The target is bacterial single-stranded DNA-binding protein.

Target sequence: MANYNKVILVGNLTRDPQLSYLPSQMAVVEFGMAINRTWKGADGQKREEVCFVDVRAYGKPAETINHYMAKGQQILVEGRLSFQQWQAQDGSKRSKHIVVVENFQFMGGPAANREAEPGATARPPIRTRGPQQGPAGGQEYPADNVPAPEEDVPQIGPEDDIPF

Starting minibinder sequence: QEYLRLEADGFYYELYYRDEVTGRSMRFLMLLDLDGMSPELRERVRRVFERTRREAREFLEEVERERRERARQ

Structure prediction before any mutation:
Amino acid sequence: MANYNKVILVGNLTRDPQLSYLPSQMAVVEFGMAINRTWKGADGQKREEVCFVDVRAYGKPAETINHYMAKGQQILVEGRLSFQQWQAQDGSKRSKHIVVVENFQFMGGPAANREAEPGATARPPIRTRGPQQGPAGGQEYPADNVPAPEEDVPQIGPEDDIPF
Amino acid sequence: QEYLRLEADGFYYELYYRDEVTGRSMRFLMLLDLDGMSPELRERVRRVFERTRREAREFLEEVERERRERARQ
């Protein structure tokens, strides 16, 4: 019963990564991404929207991201969409999408903040209070409840128009 | 319900699909901030996108084959 779940993001970190460790000692990092989107409305006016996505990585990728990335830096993420769902105190259902990293590439763009030597100090990777805590140890985000599409996506064009 | 969208200054692609016969589902989302994207990043994204399109097509073909199997029962 395999399903296909793929997310590709290019955007910038909204905050420094937050590293922690599970009781099993698996590293977990969390950060946000901002992805700007622009288009033209029906009236010809340029419109802009920012999409904010919460991203999580585990294991070695998590440690690498925490070590090398900082707020504002650009990253390419390949991952999967994870739908977190819970019931609020008022009985209403609440949900949140996060992206779980499967592959990533940070860009050789401006890493200026990191090599403002010694990047080790400028990027306090040592704010890893979680290594012993494992605050992400409560990996209670296991649900997926993305509403199923009612039908195939209407194809807008015969093929994708990727700007590159 | 908009699953595929192309923009001049940005690329946004979203597909949610569930096959009622097989119960298989596909979720694909692509959000690309094209501002300031270096040529190297563009090439990497292009390769990732091409691989992803191939994988998605193969998945949909698998779902269609499964639908036909069930129709023969």
């Amino acid at each position: 019963m395999a399903n296909y779940n793929k997310v590709i993001l290019v955007g910038n970190l909204t905050r420094d990564p937050q590293l922690s460790y599970l009781p099993s000692q698996m590293a977990v990092v969390e950060f946000g991404m901002a992805i700007n989107r622009t288009w033209k409305g029906a009236d010809g006016q340029k419109r802009e929207e920012v999409c904010f996505v919460d991203v999580r990585a585990y294991g070695k990728p998590a440690e690498t991201i925490n070590h090398y990335m900082a707020k504002g830096q650009q990253i390419l993420v390949e991952g999967r969409l994870s739908f977190q769902q819970w019931q609020a105190q008022d009985g209403s259902k609440r949900s949140k999408h996060i992206v779980v990293v499967e592959n990533f590439q940070f860009m050789g763009g401006p890493a200026a903040n990191r090599e403002a030597e010694p990047g080790a100090t400028a990027r306090p990777p040592i704010r890893t209070r979680g290594p012993q805590q494992g605050p992400a140890g409560g990996q209670e985000y296991p649900a997926d409840n993305v509403p199923a599409p009612e039908e195939d996506v209407p194809q807008i064009g015969p093929e994708d128009d990727i700007p590159f | 319900q908009e699953y595929l969208r192309l923009e001049a200054d940005g690329f946004y692609y979203e597909l949610y699909y569930r096959d009622e016969v097989t119960g298989r589902s596909m979720r694909f989302l692509m959000l690309l901030d094209l501002d300031g994207m270096s040529p190297e990043l563009r090439e990497r994204v292009r390769r990732v996108f091409e691989r992803t399109r191939r994988e998605a097509r193969e998945f949909l073909e698998e779902v269609e084959r499964e639908r036909r199997e069930r129709a023969r029962q």

All structures and effects described here are computed predictions, untested by experiment.

Q: The starting binder is the first parent sequence. What does Phe11Ile, in its first strand, do?

A: Predicted binding is essentially unchanged. Neither side chain keeps a steady contact with the target, and Phe11 stays.

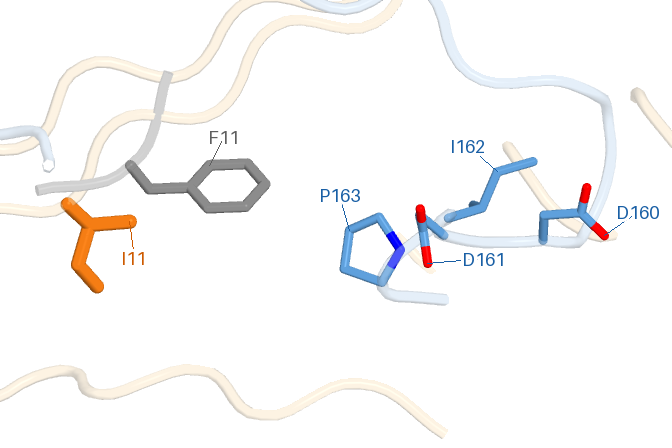
Phe11Ile, with the old side chain in gray, the new one in orange and target residues Asp160 to Pro163 in blue. Each close-up shows one of several predicted models, with close polar atoms joined by dashes; the text counts only contacts that most of the models share.

Q: How does Phe49Gln, in the binder's helix, fare?

A: The calculation is indifferent. Neither the ring nor the polar amide steadily engages the target, and Phe49 is retained.

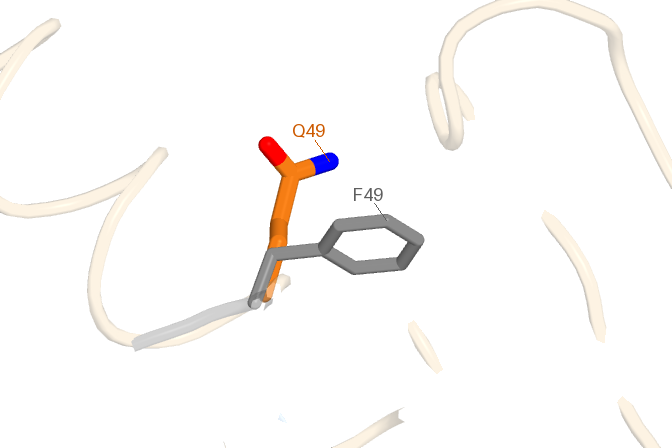
Phe49Gln, with the old binder overlaid on the new pose.

Q: What follows from Arg27Tyr, in the second strand?

A: It is predicted to boost binding. Arginine forms backbone hydrogen bonds with target Tyr4 and Lys6, pairing strand with strand. Tyrosine keeps these and also packs against target Val7 and Leu81, a hydrophobic patch that probably suits a ring better than a charge. This variant becomes the parent sequence.

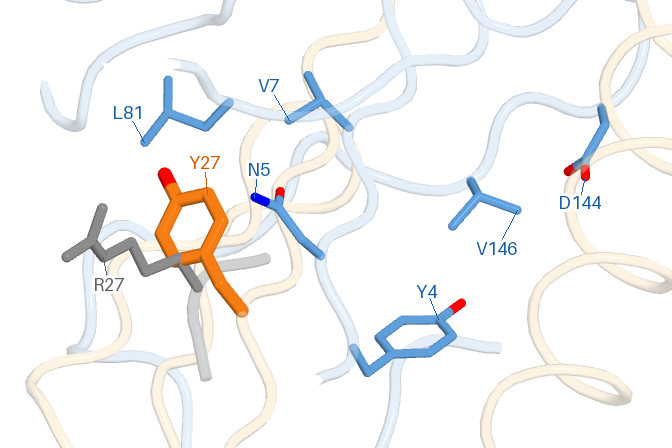
Arg27Tyr near target Tyr4, Asn5, Val7 and Leu81.

Q: What is the effect of Phe59Leu, in the helix?

A: It is predicted to destabilize the complex severely. Phenylalanine lies against target Asn3 and Tyr4, whereas with leucine the binder cannot be placed reliably. An aromatic ring may be needed here, and Phe59 stays.

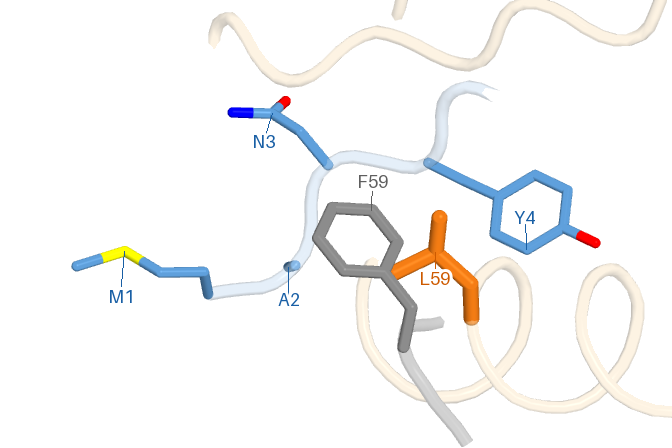
Phe59Leu beside target Met1 to Tyr4.

Q: How does a variant combining Met30Trp in the second strand with Glu66Leu in the helix compare?

A: It is predicted to bind worse and is set aside. Met30 only grazes target Ile8 and Pro163, while tryptophan rests against Ile8. Glu66 brushes target Met1, and leucine finds no lasting partner. These contacts do not explain the decline, and neither mutation can be blamed alone.

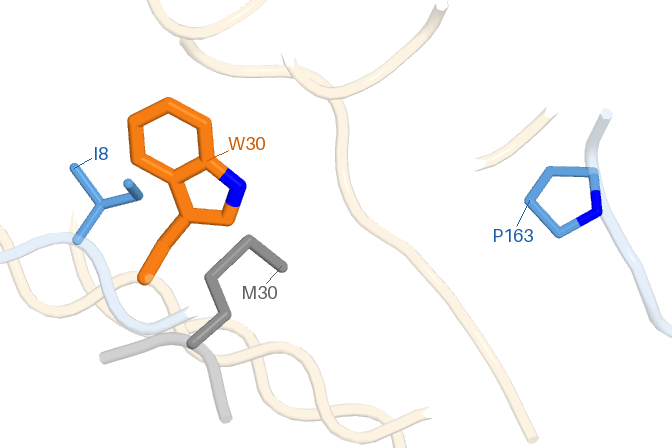
Met30Trp with target Ile8 and Pro163.

Q: What does Met26Phe do in the second strand?

A: Predicted binding holds level, so Met26 remains. Both side chains touch target Tyr4, and the ring also reaches Phe164 at the target's C-terminus, without evident benefit.

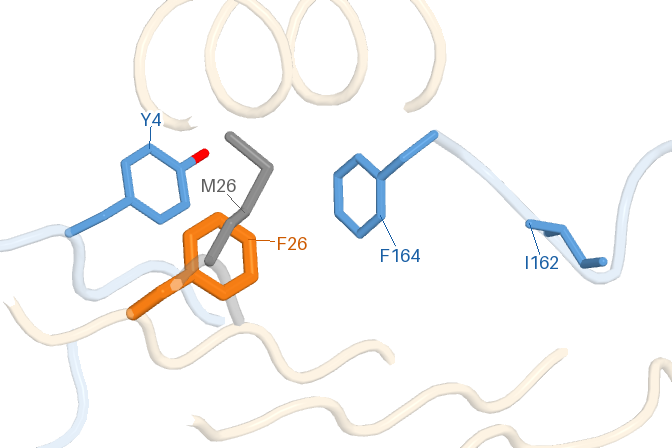
Met26Phe among target Tyr4, Ile162 and Phe164.

Q: What happens with Asp33Asn in the second strand plus Arg51Tyr in the helix?

A: The pair is expected neither to help nor to hurt, and is not kept. Asparagine preserves the backbone bond to target Val10 and the packing against Asn36, but loses aspartate's hydrogen bonds to Asn36 and its contact with target Ile35. Tyrosine replaces a salt bridge to target Glu78 with a hydrogen bond and packing. Each mutation may be harmless, or their effects may cancel.

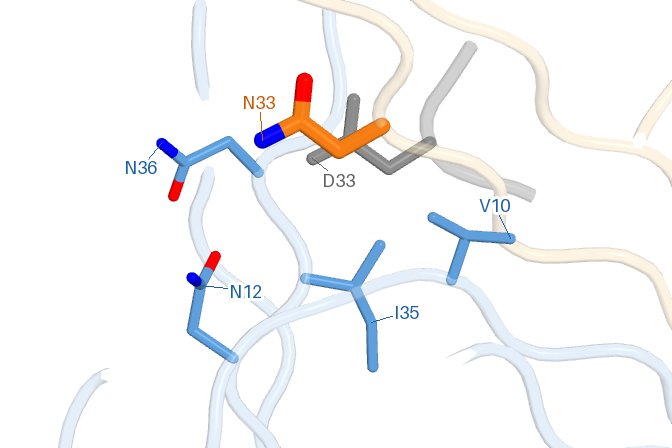
Asp33Asn near target Val10, Asn12, Ile35 and Asn36.

Q: How do the adjacent helix mutations Thr52Ser and Arg53Ile fare together?

A: The calculation has no clear preference, and the parent sequence stands. The smaller serine gives up threonine's packing against target Lys6 and Ile8, and a backbone hydrogen bond to target Tyr4 appears. Position 53 trades target Ile162 for Ile156, a chemically similar contact.

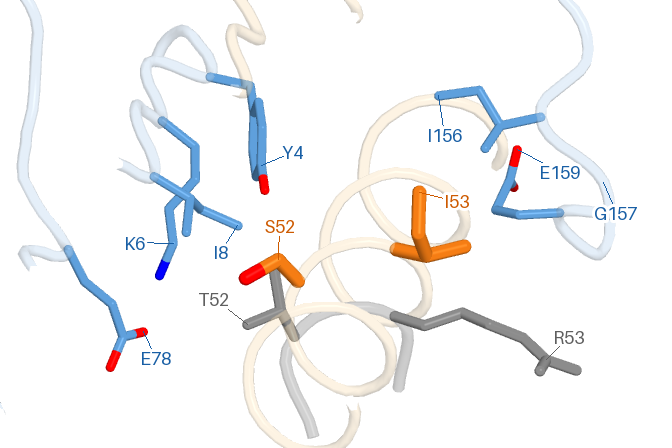
Thr52Ser and Arg53Ile with target Tyr4, Lys6, Ile8 and Ile156.

Q: What does Arg44Gln, in the helix, change?

A: The variant is predicted to bind about equally well. Arginine hydrogen-bonds to target Gln105 and glutamine packs against it instead, suggesting that the positive charge is dispensable. Arg44 stays.

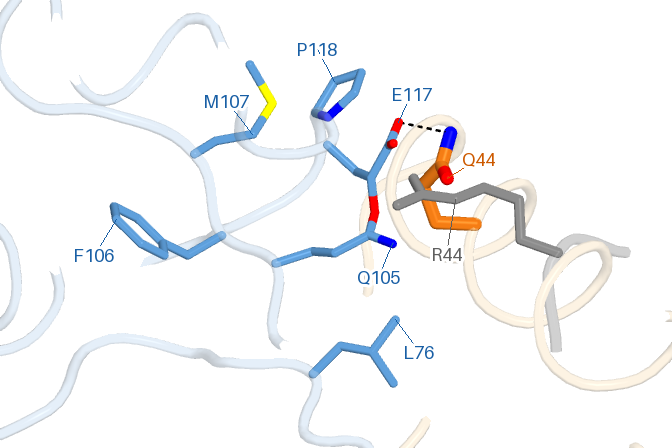
Arg44Gln beside target Leu76, Gln105, Phe106 and Met107.

Q: How does Arg51Pro, also in the helix, compare?

A: It is predicted to diminish binding sharply and is dropped. The salt bridge to target Glu78 disappears, and the binder shifts, losing the backbone bond from its Asp33 to target Val10. Since the tyrosine variant tolerates losing the salt bridge, likelier causes are the loss of all contact at this position and proline's tendency to distort helices.

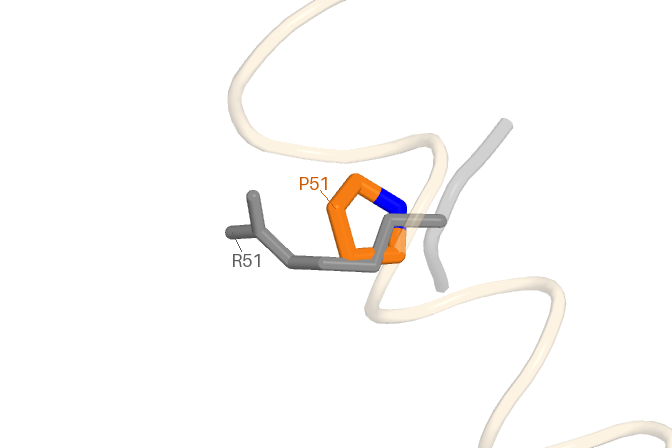
Arg51Pro, with the old binder superimposed on the new pose.

Q: What is the effect of Thr52Leu in the helix?

A: It is expected to hurt, so Thr52 remains. Leucine keeps the packing against target Lys6 and Ile8 and adds a backbone hydrogen bond to target Tyr4, so the contacts offer no clear cause. Given that the serine variant is tolerated, extra bulk may be the problem.

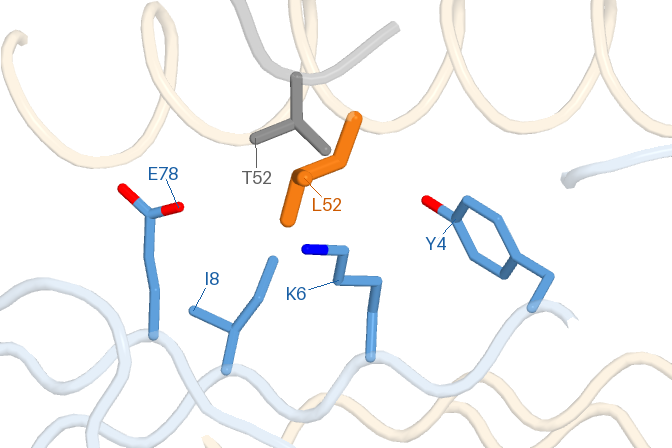
Thr52Leu among target Tyr4, Lys6, Ile8 and Glu78.

Q: What follows from Tyr3Val, in the binder's N-terminal loop?

A: The predicted stability of the complex scarcely moves. Neither residue has a persistent partner on the target, and the tyrosine is kept.

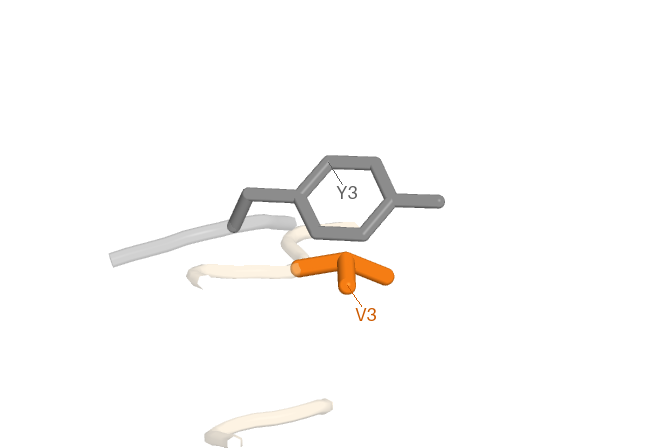
Tyr3Val, with the old binder laid over the new pose.

Q: How does Val63Tyr, late in the helix, fare?

A: It is strongly disfavored by the calculation and is discarded. Valine makes no steady target contact, yet tyrosine leaves no trustworthy model of the complex. The larger ring may not fit, though the contacts cannot establish this.

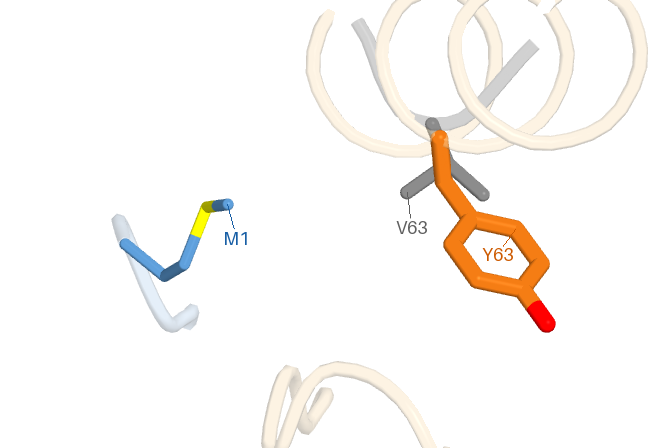
Val63Tyr near target Met1.

Q: What does Tyr27Trp do in the second strand?

A: It is predicted to diminish binding. Tryptophan retains the backbone bonds to target Tyr4 and Lys6 and the contact with Leu81, but loses target Val7. The larger double ring presumably fits this patch less well, and Tyr27 stays.

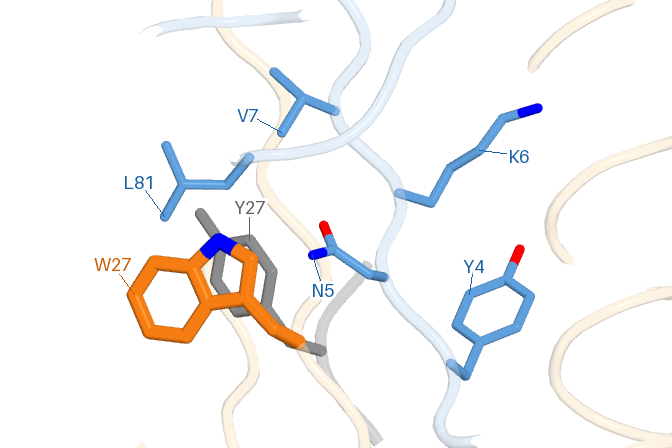
Tyr27Trp with target Tyr4 to Val7 and Leu81.

Q: What happens with Phe28His, one position along?

A: The variant is predicted to bind worse and is not kept. Phenylalanine lies against target Lys6 and Ile8, and histidine against target Tyr4 and Lys6. The more polar imidazole may be a poorer match for this largely nonpolar packing surface.

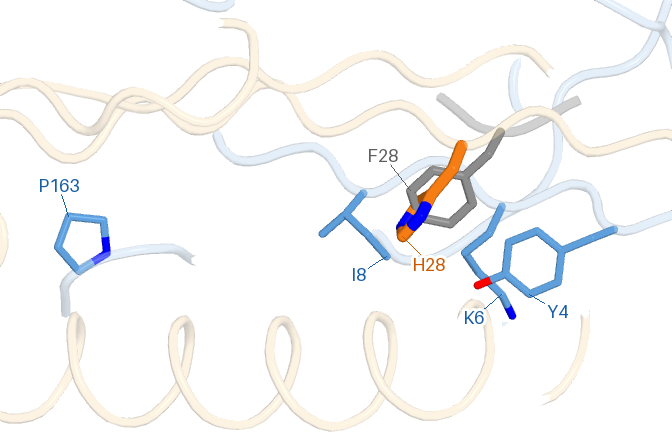
Phe28His beside target Tyr4, Lys6, Ile8 and Pro163.

Q: How does a variant with Gly10Ser in the first strand and Phe59Tyr in the helix compare?

A: It is predicted to stabilize the complex. Where glycine has no steady contact, serine packs against target Arg37 and hydrogen-bonds to both the backbone and side chain of target Thr38. Tyrosine preserves the ring's contacts with target Asn3 and Tyr4. The new hydrogen bonds are a plausible cause, but neither mutation is tested alone. Both enter the parent sequence.

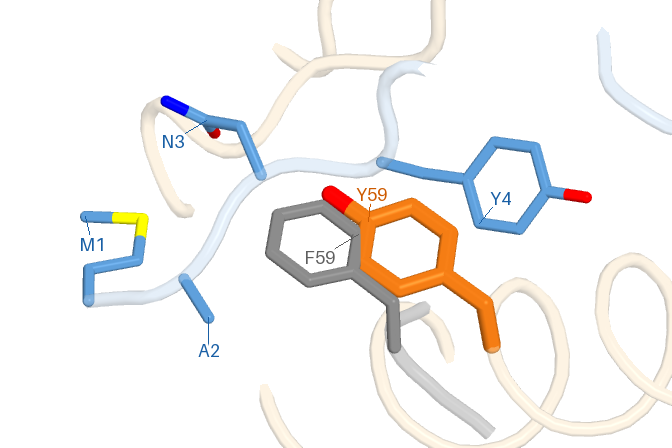
Phe59Tyr near target Met1 to Tyr4.

Q: What is the effect of Gly23Tyr, early in the second strand?

A: It is expected to hurt greatly. Glycine only skims target Met1 and Asn3, and with tyrosine no dependable binding arrangement emerges. The site may need glycine's small size or backbone flexibility, and Gly23 remains.

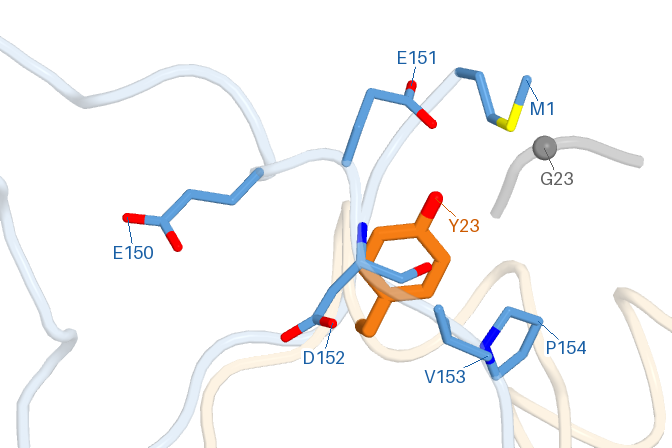
Gly23Tyr overlaid on the parent sequence's pose, with target Met1 and Glu150 to Pro154.

Q: What does Phe28Ile do in the second strand?

A: It is favored by the calculation and joins the parent sequence. Phenylalanine at this stage touches target Tyr4 and Lys6, whereas isoleucine touches target Tyr4 and Phe164. Binder Glu55 gains packing and a hydrogen bond with target Tyr4, although binder Tyr27 loses target Val7 and binder Asp33 loses a bond to the backbone of target Asn36. Taken with the histidine variant, this suggests that a compact, nonpolar side chain suits the site, perhaps helped by isoleucine's preference for strands.

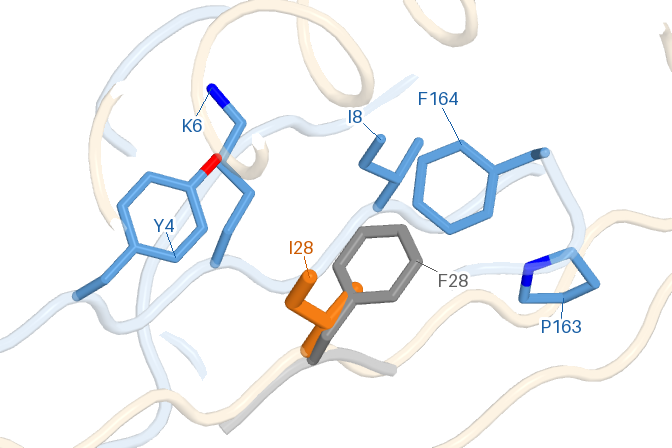
Phe28Ile among target Tyr4, Lys6, Ile8, Pro163 and Phe164.

The best design of the series carries Gly10Ser, Arg27Tyr, Phe28Ile and Phe59Tyr, and is predicted to bind far better than the start, with a confidently modelled interface.

Its sequence: QEYLRLEADSFYYELYYRDEVTGRSMYILMLLDLDGMSPELRERVRRVFERTRREAREYLEEVERERRERARQ

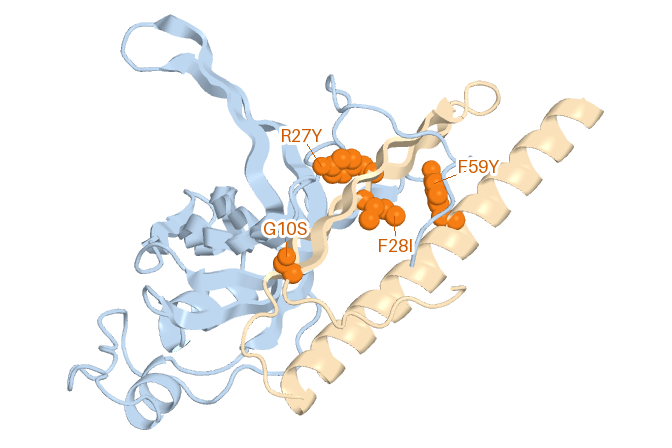
The whole final complex, with the target in pale blue, the binder in pale orange and the mutated side chains as orange spheres.

Against this target, the predictions favor a binder strand whose backbone, at positions 25 to 33, pairs with target Tyr4 to Val10. Nonpolar side chains at binder positions 29 to 32 cover target Val7 to Val10. Around this core, the calculation prefers tyrosine over arginine or tryptophan at 27, beside target Leu81, and isoleucine over phenylalanine or histidine at 28. It also favors an aromatic ring at 59 against target Asn3 and Tyr4, with tyrosine doing well in combination with a serine at 10 that hydrogen-bonds to target Thr38.

Binder positions 44 and 51 appear more accommodating, with the tolerated variants still touching target Gln105 and Glu78, respectively. The predictions argue against proline at 51, leucine at 52 or 59, tyrosine at 23 or 63, and the combination of Met30Trp with Glu66Leu.